The target is the OCT domain of the GTPase Obg from Bacillus subtilis.

Target sequence: TMENEEVPFNITRDPDGVFVLSGDSLERLFKMTDFSRDESVKRFARQMRGMGVDEALRERGAKDGDIIRLLEFEFEFID

Starting antibody Fv, with heavy (HC) and light (LC) chains each numbered sequentially: VH: QVQLVQSGAEVKKPGASVKVSCKASGYTFTSHDIHWVRQAPGQGLEWMGYIFTYDGTTKYNEKFKGKATMTSDTSASTAYMELSSLRSDDTAVYYCARGNILDFALHYWGQGTTVTVSS VL: DIVMTQSPSTLSASVGDRVTITCKASQSVSDDLAWYQQKPGKAPKLLISDATKLRSGVPSRFSGSGSGTEFTLTISSLQPDDFATYFCQQSDSLPYTFGQGTKLEIK

Here is the predicted structure of the unmutated complex.
């Protein structure tokens, strides 16, 4: 088999309990997002959801208010 | 725990300006947008705009362009809103509130700052 | 601007009643709809986001439904603590806009 190429992102935990998101597809999506445009930010949120990020976090035990980090950006999980 | 603590009540004369502060704690200040919402006496809620503290991007309700200026100070974990050229109809309670990129809802609110404009 | 129209403006009901508050958008806002509760002299409190998602710590008697242009907030069994004013807000398109509010009076 090939490596884990089928997974569009990965979730790890750092020592403080933060859920760390990584993966080329997800990181590229973040870097291409124009945060000065409201529609671009909404599209980013929808695309993360479409990739299954919120479901994967929930499966890993994330609860409302837990901290998620993607690159240097941190935000709270919404269950 | 997340807290937003706003500066105290202000009484101003027409033509003056006021700067309301909103000090954030319990989270990484640059990770969430800060919105400003006003409520005139006996009235409903009115969205004024937000500042995305990650990069300083601001979005204003066009009704308040030229009236309100939103800024932030990352080193003090504080957002500010300045109202210029005050008129009596600017009398209101002004709230800051923290949004979330995932649902764009206002999950945490400051206690409100009453601004009264009278001669 | 998207106009959010709530009905009724005032609602009187008894403890134990099922109450429904509606919010109609002048154009589709998808699921980008939130409900807030505000008690006199206090800041609003988020109850529901994304039209149907109940926030942590909000009693399960509250629920939200709808999408697009019509949304409802339902309280399945009214409690004395639920006396308040309720607002919907769309966050689909700038400027974000609130409904005019519904005052819920408990007998």
């Amino acid at each position: 088999t090939m490596e884990n190429e089928e997974v569009p992102f990965n979730i790890t935990r750092d020592p403080d309990g933060v859920f760390v998101l990584s993966g080329d597809s997800l990181e590229r999506l973040f870097k291409m997002t124009d945060f000065s445009r409201d529609e671009s930010v909404k599209r980013f949120a929808r695309q993360m959801r479409g990739m299954g990020v919120d479901e994967a976090l929930r499966e890993r035990g994330a609860k409302d208010g837990d901290i998620i980090r993607l690159l240097e950006f941190e935000f709270e999980f919404i269950d | 725990q997340v807290q937003l603590v706003q500066s105290g009540a202000e009484v101003k004369k027409p033509g003056a300006s006021v700067k309301v502060s909103c000090k954030a704690s319990g989270y990484t200040f640059t990770s969430h947008d800060i919105h400003w919402v006003r409520q005139a006496p006996g009235q409903g809620l009115e969205w004024m705009g937000y500042i995305f503290t990650y990069d300083g991007t601001t979005k204003y309700n066009e009704k308040f362009k030229g009236k309100a200026t939103m800024t932030s100070d990352t080193s003090a974990s504080t957002a500010y809103m300045e109202l210029s050229s005050l008129r009596s109809d600017d009398t209101a309670v002004y709230y800051c509130a923290r949004g979330n990129i995932l649902d764009f809802a206002l999950h945490y609110w400051g206690q409100g700052t009453t601004v009264t404009v009278s001669s | 601007d998207i106009v959010m129209t709530q009905s009724p403006s005032t609602l009187s009901a008894s403890v134990g009643d099922r109450v429904t508050i509606t919010c109609k958008a002048s154009q589709s806002v998808s699921d980008d709809l939130a409900w807030y509760q505000q008690k006199p002299g206090k800041a609003p409190k988020l109850l529901i986001s994304d039209a149907t998602k109940l926030r942590s710590g909000v009693p399960s008697r509250f629920s939200g439904s709808g999408s697009g242009t019509e949304f409802t907030l339902t309280i399945s069994s009214l409690q004395p603590d639920d006396f308040a004013t309720y607002f919907c807000q769309q966050s689909d398109s700038l400027p974000y806009t609130f409904g005019q509010g519904t005052k819920l009076e408990i007998k």

All structures and effects on binding are computed predictions rather than measurements.

The first variant changes HC isoleucine 101 to leucine in CDR-H3 and is predicted to destabilize the complex. Both side chains lie against target Phe44, Phe73 and Phe75, but only isoleucine reaches Val41. Its branching may fit this hydrophobic patch better in the starting design, which is retained.

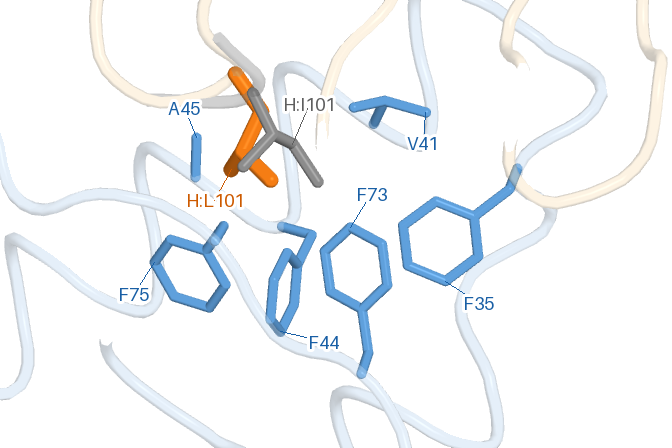
HC isoleucine 101 to leucine, with the old side chain gray, the new one orange, and target residues including Val41, Phe44, Phe73 and Phe75 blue. Dashes in these pictures mark polar contacts in a single prediction; some don't hold up in repeat predictions, and the text doesn't count them.

Combining HC aspartate 33 to lysine, HC phenylalanine 104 to leucine and LC serine 91 to aspartate is predicted to boost binding greatly. HC Asp33 has no stable partner on the target, whereas lysine forms a salt bridge with target Asp38 and hydrogen-bonds to the Phe35 backbone. HC residue 104 shifts from target Val41 and Lys42 to Asp38, while LC residue 91 keeps its backbone hydrogen bond to target Lys42. The new charge pairing plausibly contributes, although its share is not isolated here. All three substitutions are carried forward.

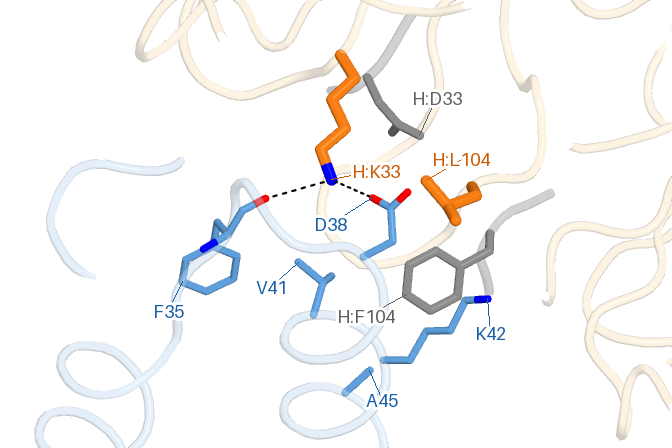
HC phenylalanine 104 to leucine and aspartate 33 to lysine, with target Phe35, Asp38, Val41 and Lys42.

On this background, HC serine 31 to asparagine with HC phenylalanine 52 to tyrosine is predicted to be advantageous. HC Asn31 stays against target Phe73 but loses the hydrogen bond to the Glu74 backbone. HC Tyr52 keeps target Phe35 and Ser36 while leaving Phe73. The benefit may be indirect, since HC Lys33 now nestles against target Ser36 and Asp38. This variant becomes the best design so far.

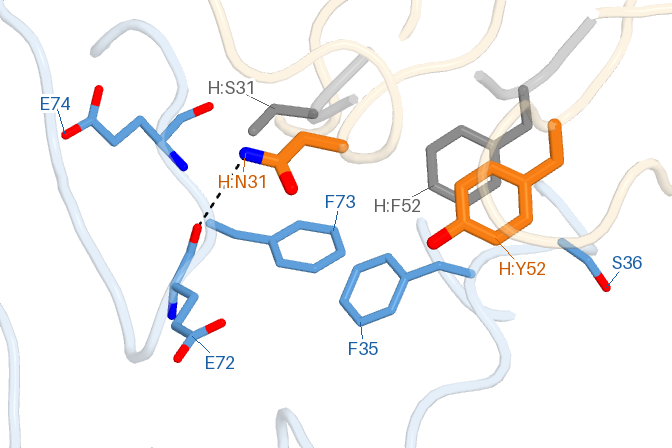
HC phenylalanine 52 to tyrosine and serine 31 to asparagine, with target Phe35, Ser36, Phe73 and Glu74.

Returning HC tyrosine 52 to phenylalanine is predicted to diminish binding. Either ring rests on target Phe35 and Ser36, but without the hydroxyl, HC Lys33 loses its close fit against target Ser36 and Asp38. Tyrosine may help position its neighbours in this background, and it is kept.

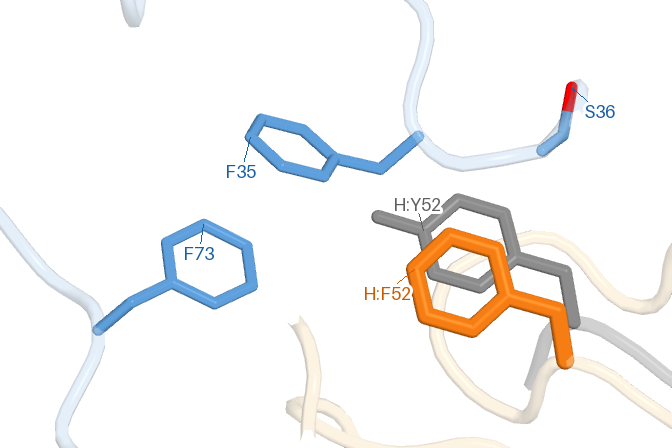
HC tyrosine 52 to phenylalanine, beside target Phe35, Ser36 and Phe73.

The substitution of HC lysine 33 to leucine in CDR-H1 is predicted to be damaging. Leucine only grazes target Phe35 and can supply neither the hydrogen bond to its backbone nor the salt bridge with Asp38. This suggests that the charged amine matters more than hydrophobic bulk, and lysine stays.

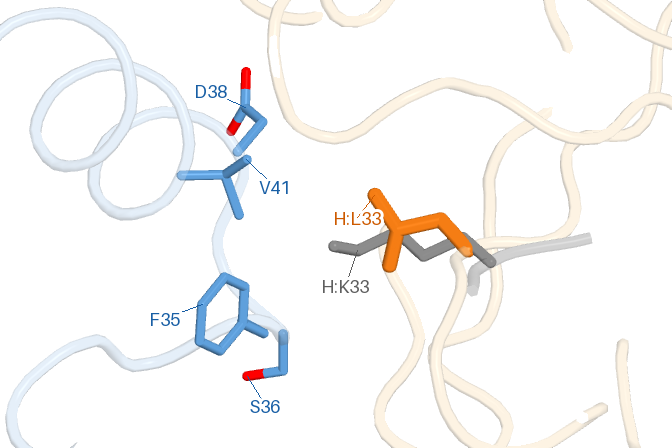
HC lysine 33 to leucine, near target Phe35, Ser36 and Asp38.

A variant carrying HC threonine 57 to glutamine, leucine 102 to lysine and aspartate 103 to tyrosine is predicted to destabilize the complex severely. HC Gln57 still meets target Ser36, and HC Tyr103 touches target Phe77 as well as Ile78. HC Lys102 gains a salt bridge with target Asp54 but lies among Phe44, Ala45, Met48 and Phe75. Placing a charge in such nonpolar surroundings may cost more than the bridge repays, though the other substitutions could contribute. None is kept.

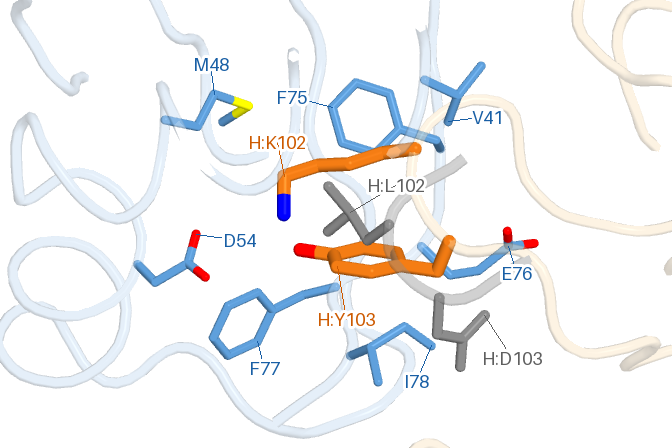
HC leucine 102 to lysine and aspartate 103 to tyrosine, with target Met48, Asp54, Phe75, Phe77 and Ile78.

Changing HC tyrosine 50 to leucine in CDR-H2 is predicted to be tolerated, leaving binding about the same. Tyrosine hydrogen-bonds to the target Ser36 backbone and leans on Asp38, while leucine merely brushes Asp38. New contacts elsewhere, including HC Tyr54 with target Phe73, may compensate. The best design so far keeps its tyrosine.

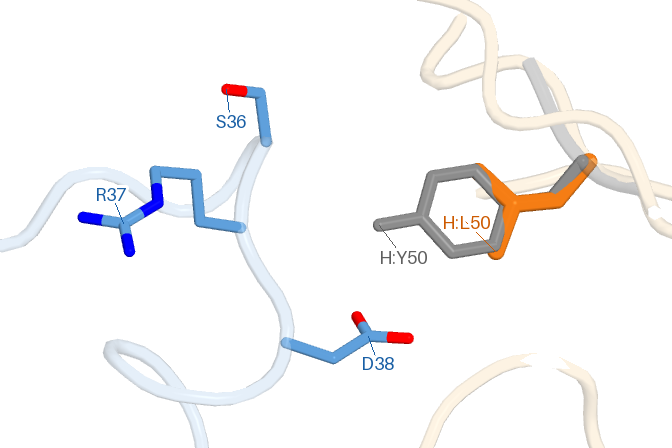
HC tyrosine 50 to leucine, alongside target Ser36, Arg37 and Asp38.

Together, HC lysine 33 to threonine and LC aspartate 92 to glutamate are predicted to diminish binding. LC residue 92 bonds to target Lys42 through its backbone in either form. The short, neutral HC Thr33, however, scarcely reaches target Phe35 and forms no salt bridge with Asp38. Given the leucine result, losing lysine is the likelier cause. Neither substitution is adopted.

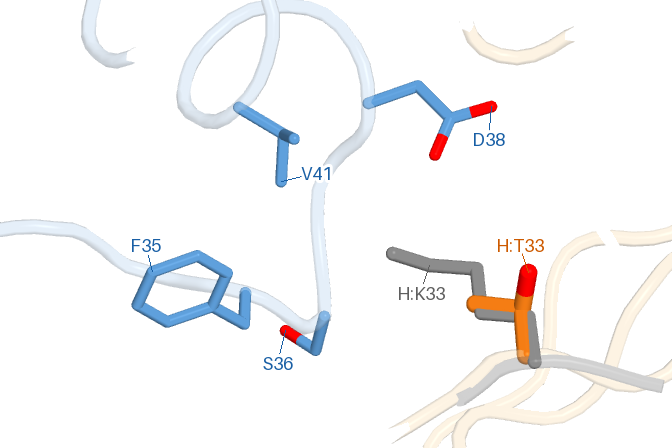
HC lysine 33 to threonine, near target Phe35, Ser36 and Asp38.

HC isoleucine 101 to leucine, now made in the best design so far, is predicted to stabilize the complex slightly. The side chain keeps target Phe35 and Phe75 and exchanges Val41 and Phe44 for Phe30 and Phe73. The contrast with the first variant suggests that the intervening substitutions alter which shape fits this aromatic cluster. Leucine is carried forward.

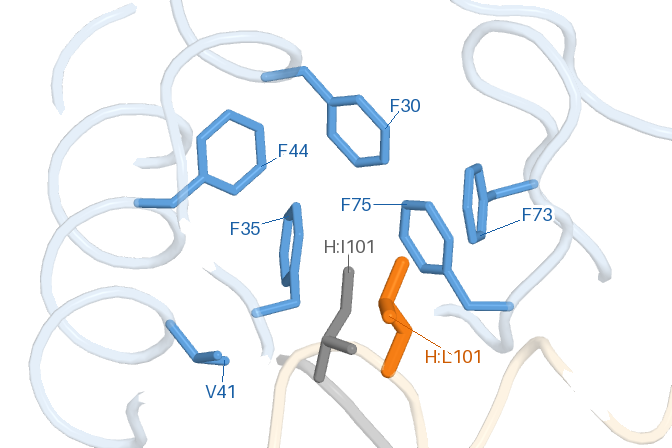
HC isoleucine 101 to leucine, among target Phe30, Phe35, Val41, Phe44, Phe73 and Phe75.

The combination of HC asparagine 31 to serine, HC leucine 101 to isoleucine and LC aspartate 91 to threonine is predicted to be damaging. HC Ser31 adds a hydrogen bond to the target Glu72 backbone, and HC Ile101 trades target Phe30 for Val41. LC Thr91 preserves its backbone bond to target Lys42 but removes a negative charge near that lysine. Altered packing or weaker electrostatic attraction could be responsible, and the variant is set aside.

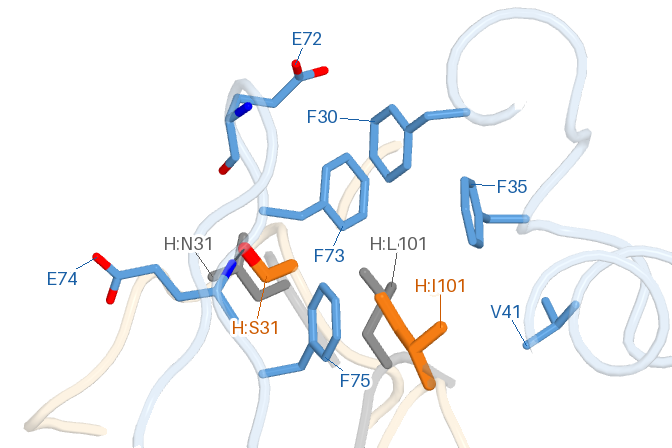
HC leucine 101 to isoleucine and asparagine 31 to serine, with target Phe30, Val41, Glu72, Phe73 and Glu74.

Pairing HC lysine 59 to serine with LC arginine 55 to methionine is predicted to diminish binding sharply. HC Lys59 has only a glancing contact with target Ser36 to lose. LC Arg55, in CDR-L2, forms a salt bridge with target Asp64 and lies against Ile78, whereas neutral methionine forfeits the bridge and hardly meets Ile78. The arginine is therefore probably the greater loss. Both original residues remain.

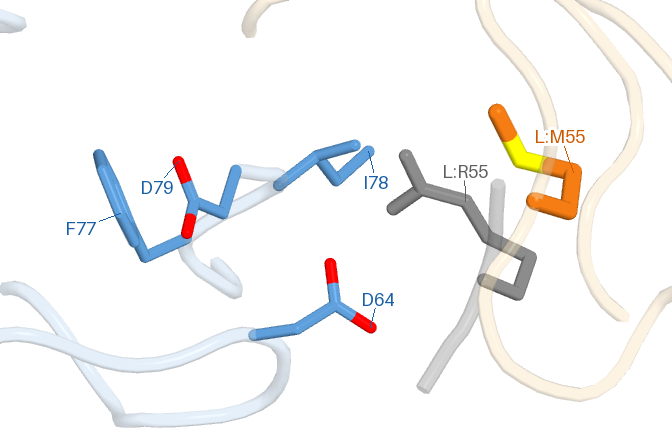
LC arginine 55 to methionine, near target Asp64, Ile78 and Asp79.

HC tyrosine 54 to glutamate with HC arginine 98 to histidine is predicted to destabilize the complex. HC Glu54 still touches target Phe73 but offers that ring a carboxylate in place of an aromatic partner. HC His98, shorter than arginine and mostly uncharged, loses the salt bridge with target Glu76. Either change could account for the result, and neither is retained.

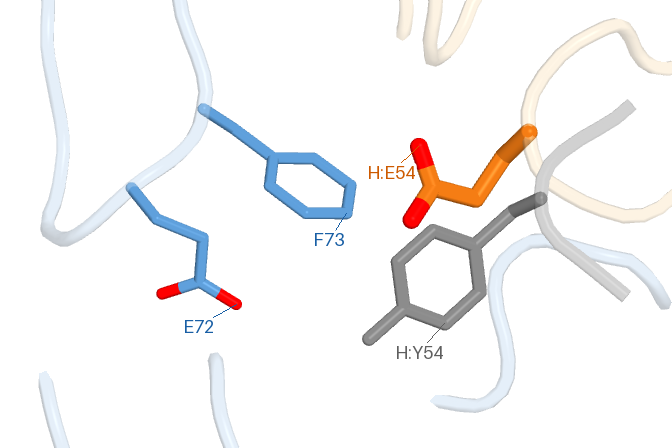
HC tyrosine 54 to glutamate, beside target Glu72 and Phe73.

When HC asparagine 31 to serine and leucine 101 to isoleucine are joined by HC histidine 107 to glutamine, the result is predicted to be highly damaging. These positions lose their contacts with target Phe73, Phe30 and Ile78, respectively. HC Tyr108 also loses its hydrogen bond to target Glu76, and HC Asp55 approaches the similarly charged target Asp34. The penalty may be cumulative, and the best design so far stands.

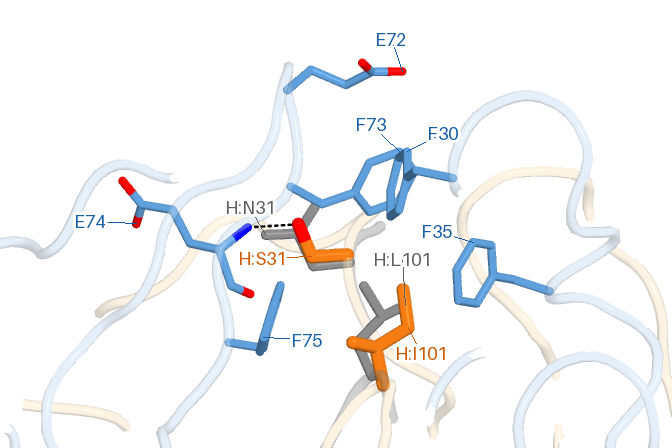
HC leucine 101 to isoleucine and asparagine 31 to serine, with target Phe30, Phe35, Phe73, Glu74 and Phe75.

A variant with HC tyrosine 52 to phenylalanine and HC histidine 107 to serine is predicted to be roughly neutral. HC Phe52 maintains the contacts with target Phe35 and Ser36, while HC Ser107 no longer reaches target Ile78. LC Lys53 moves away from target Arg49, perhaps easing repulsion, but the contacts do not clearly explain why phenylalanine is tolerated this time. The pair is not carried forward.

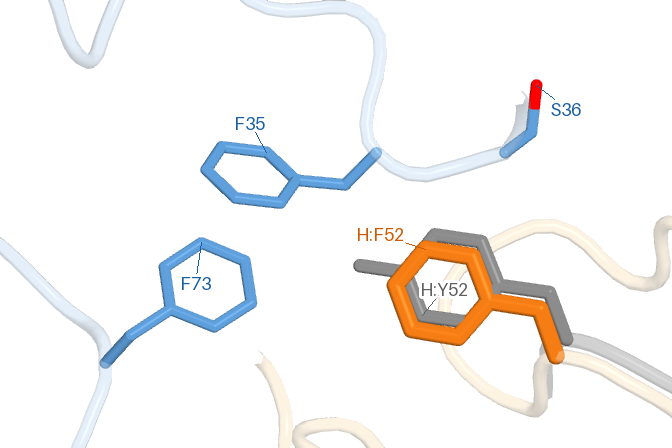
HC tyrosine 52 to phenylalanine, with target Phe35, Ser36 and Phe73.

HC asparagine 31 to serine, accompanied by LC serine 30 to aspartate, is predicted to diminish binding slightly. LC residue 30 has no persistent target contact in either form. HC Ser31 keeps the hydrogen bond to the target Glu74 backbone but loses contact with Phe73, which may explain the small decline. Neither substitution is kept.

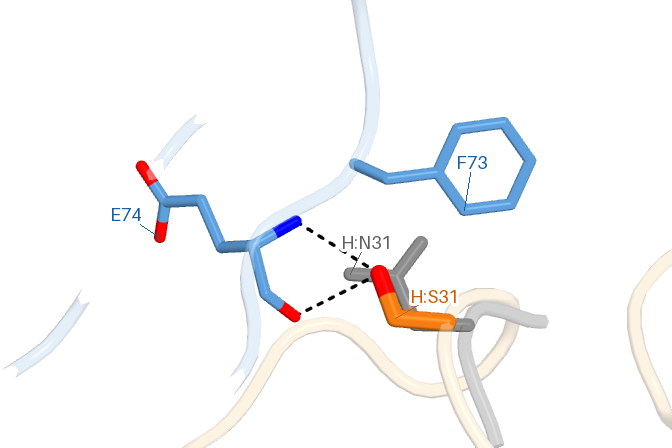
HC asparagine 31 to serine, beside target Phe73 and Glu74.

The best design overall is the ninth variant, which differs from the start by HC Asn31, Lys33, Tyr52, Leu101 and Leu104, and LC Asp91. Its interface is modelled with confidence, and it is predicted to bind far better than the starting design.

Its sequence is: VH: QVQLVQSGAEVKKPGASVKVSCKASGYTFTNHKIHWVRQAPGQGLEWMGYIYTYDGTTKYNEKFKGKATMTSDTSASTAYMELSSLRSDDTAVYYCARGNLLDLALHYWGQGTTVTVSS VL: DIVMTQSPSTLSASVGDRVTITCKASQSVSDDLAWYQQKPGKAPKLLISDATKLRSGVPSRFSGSGSGTEFTLTISSLQPDDFATYFCQQDDSLPYTFGQGTKLEIK

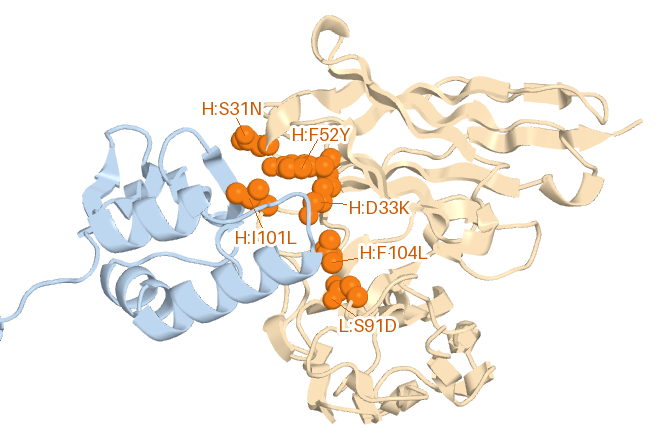
The whole final complex, with the target pale blue, the binder pale orange and side chains that differ from the start as orange spheres.

Against this target, the predictions favor a hydrophobic CDR-H3 flanked by complementary charges. HC Leu101 and Leu102 cover the patch formed by target Phe30, Phe35, Phe44, Met48, Phe73 and Phe75, although the preference for leucine over isoleucine at HC 101 depends on the surrounding sequence. Long, positive side chains suit the target's acidic residues: HC Lys33 pairs with Asp38, LC Arg55 with Asp64 and HC Arg98 with Glu76. Of these, only the lysine is tested in isolation. Target Lys42 is in turn met by LC Asp32 and the backbones of LC Asp91 and Asp92.

More tentatively, the predictions favor HC Asn31 and an aromatic HC residue 54 against target Phe73, and a ring at HC 52 against target Phe35 and Ser36, with tyrosine preferred in at least one background. HC 50 accepts leucine, and HC 107 accepts serine alongside HC Phe52. The changes to avoid are those that remove the salt bridges to the target's acidic residues and, on the evidence of combined substitutions, those that put a charge against its nonpolar surface at HC 54 or HC 102.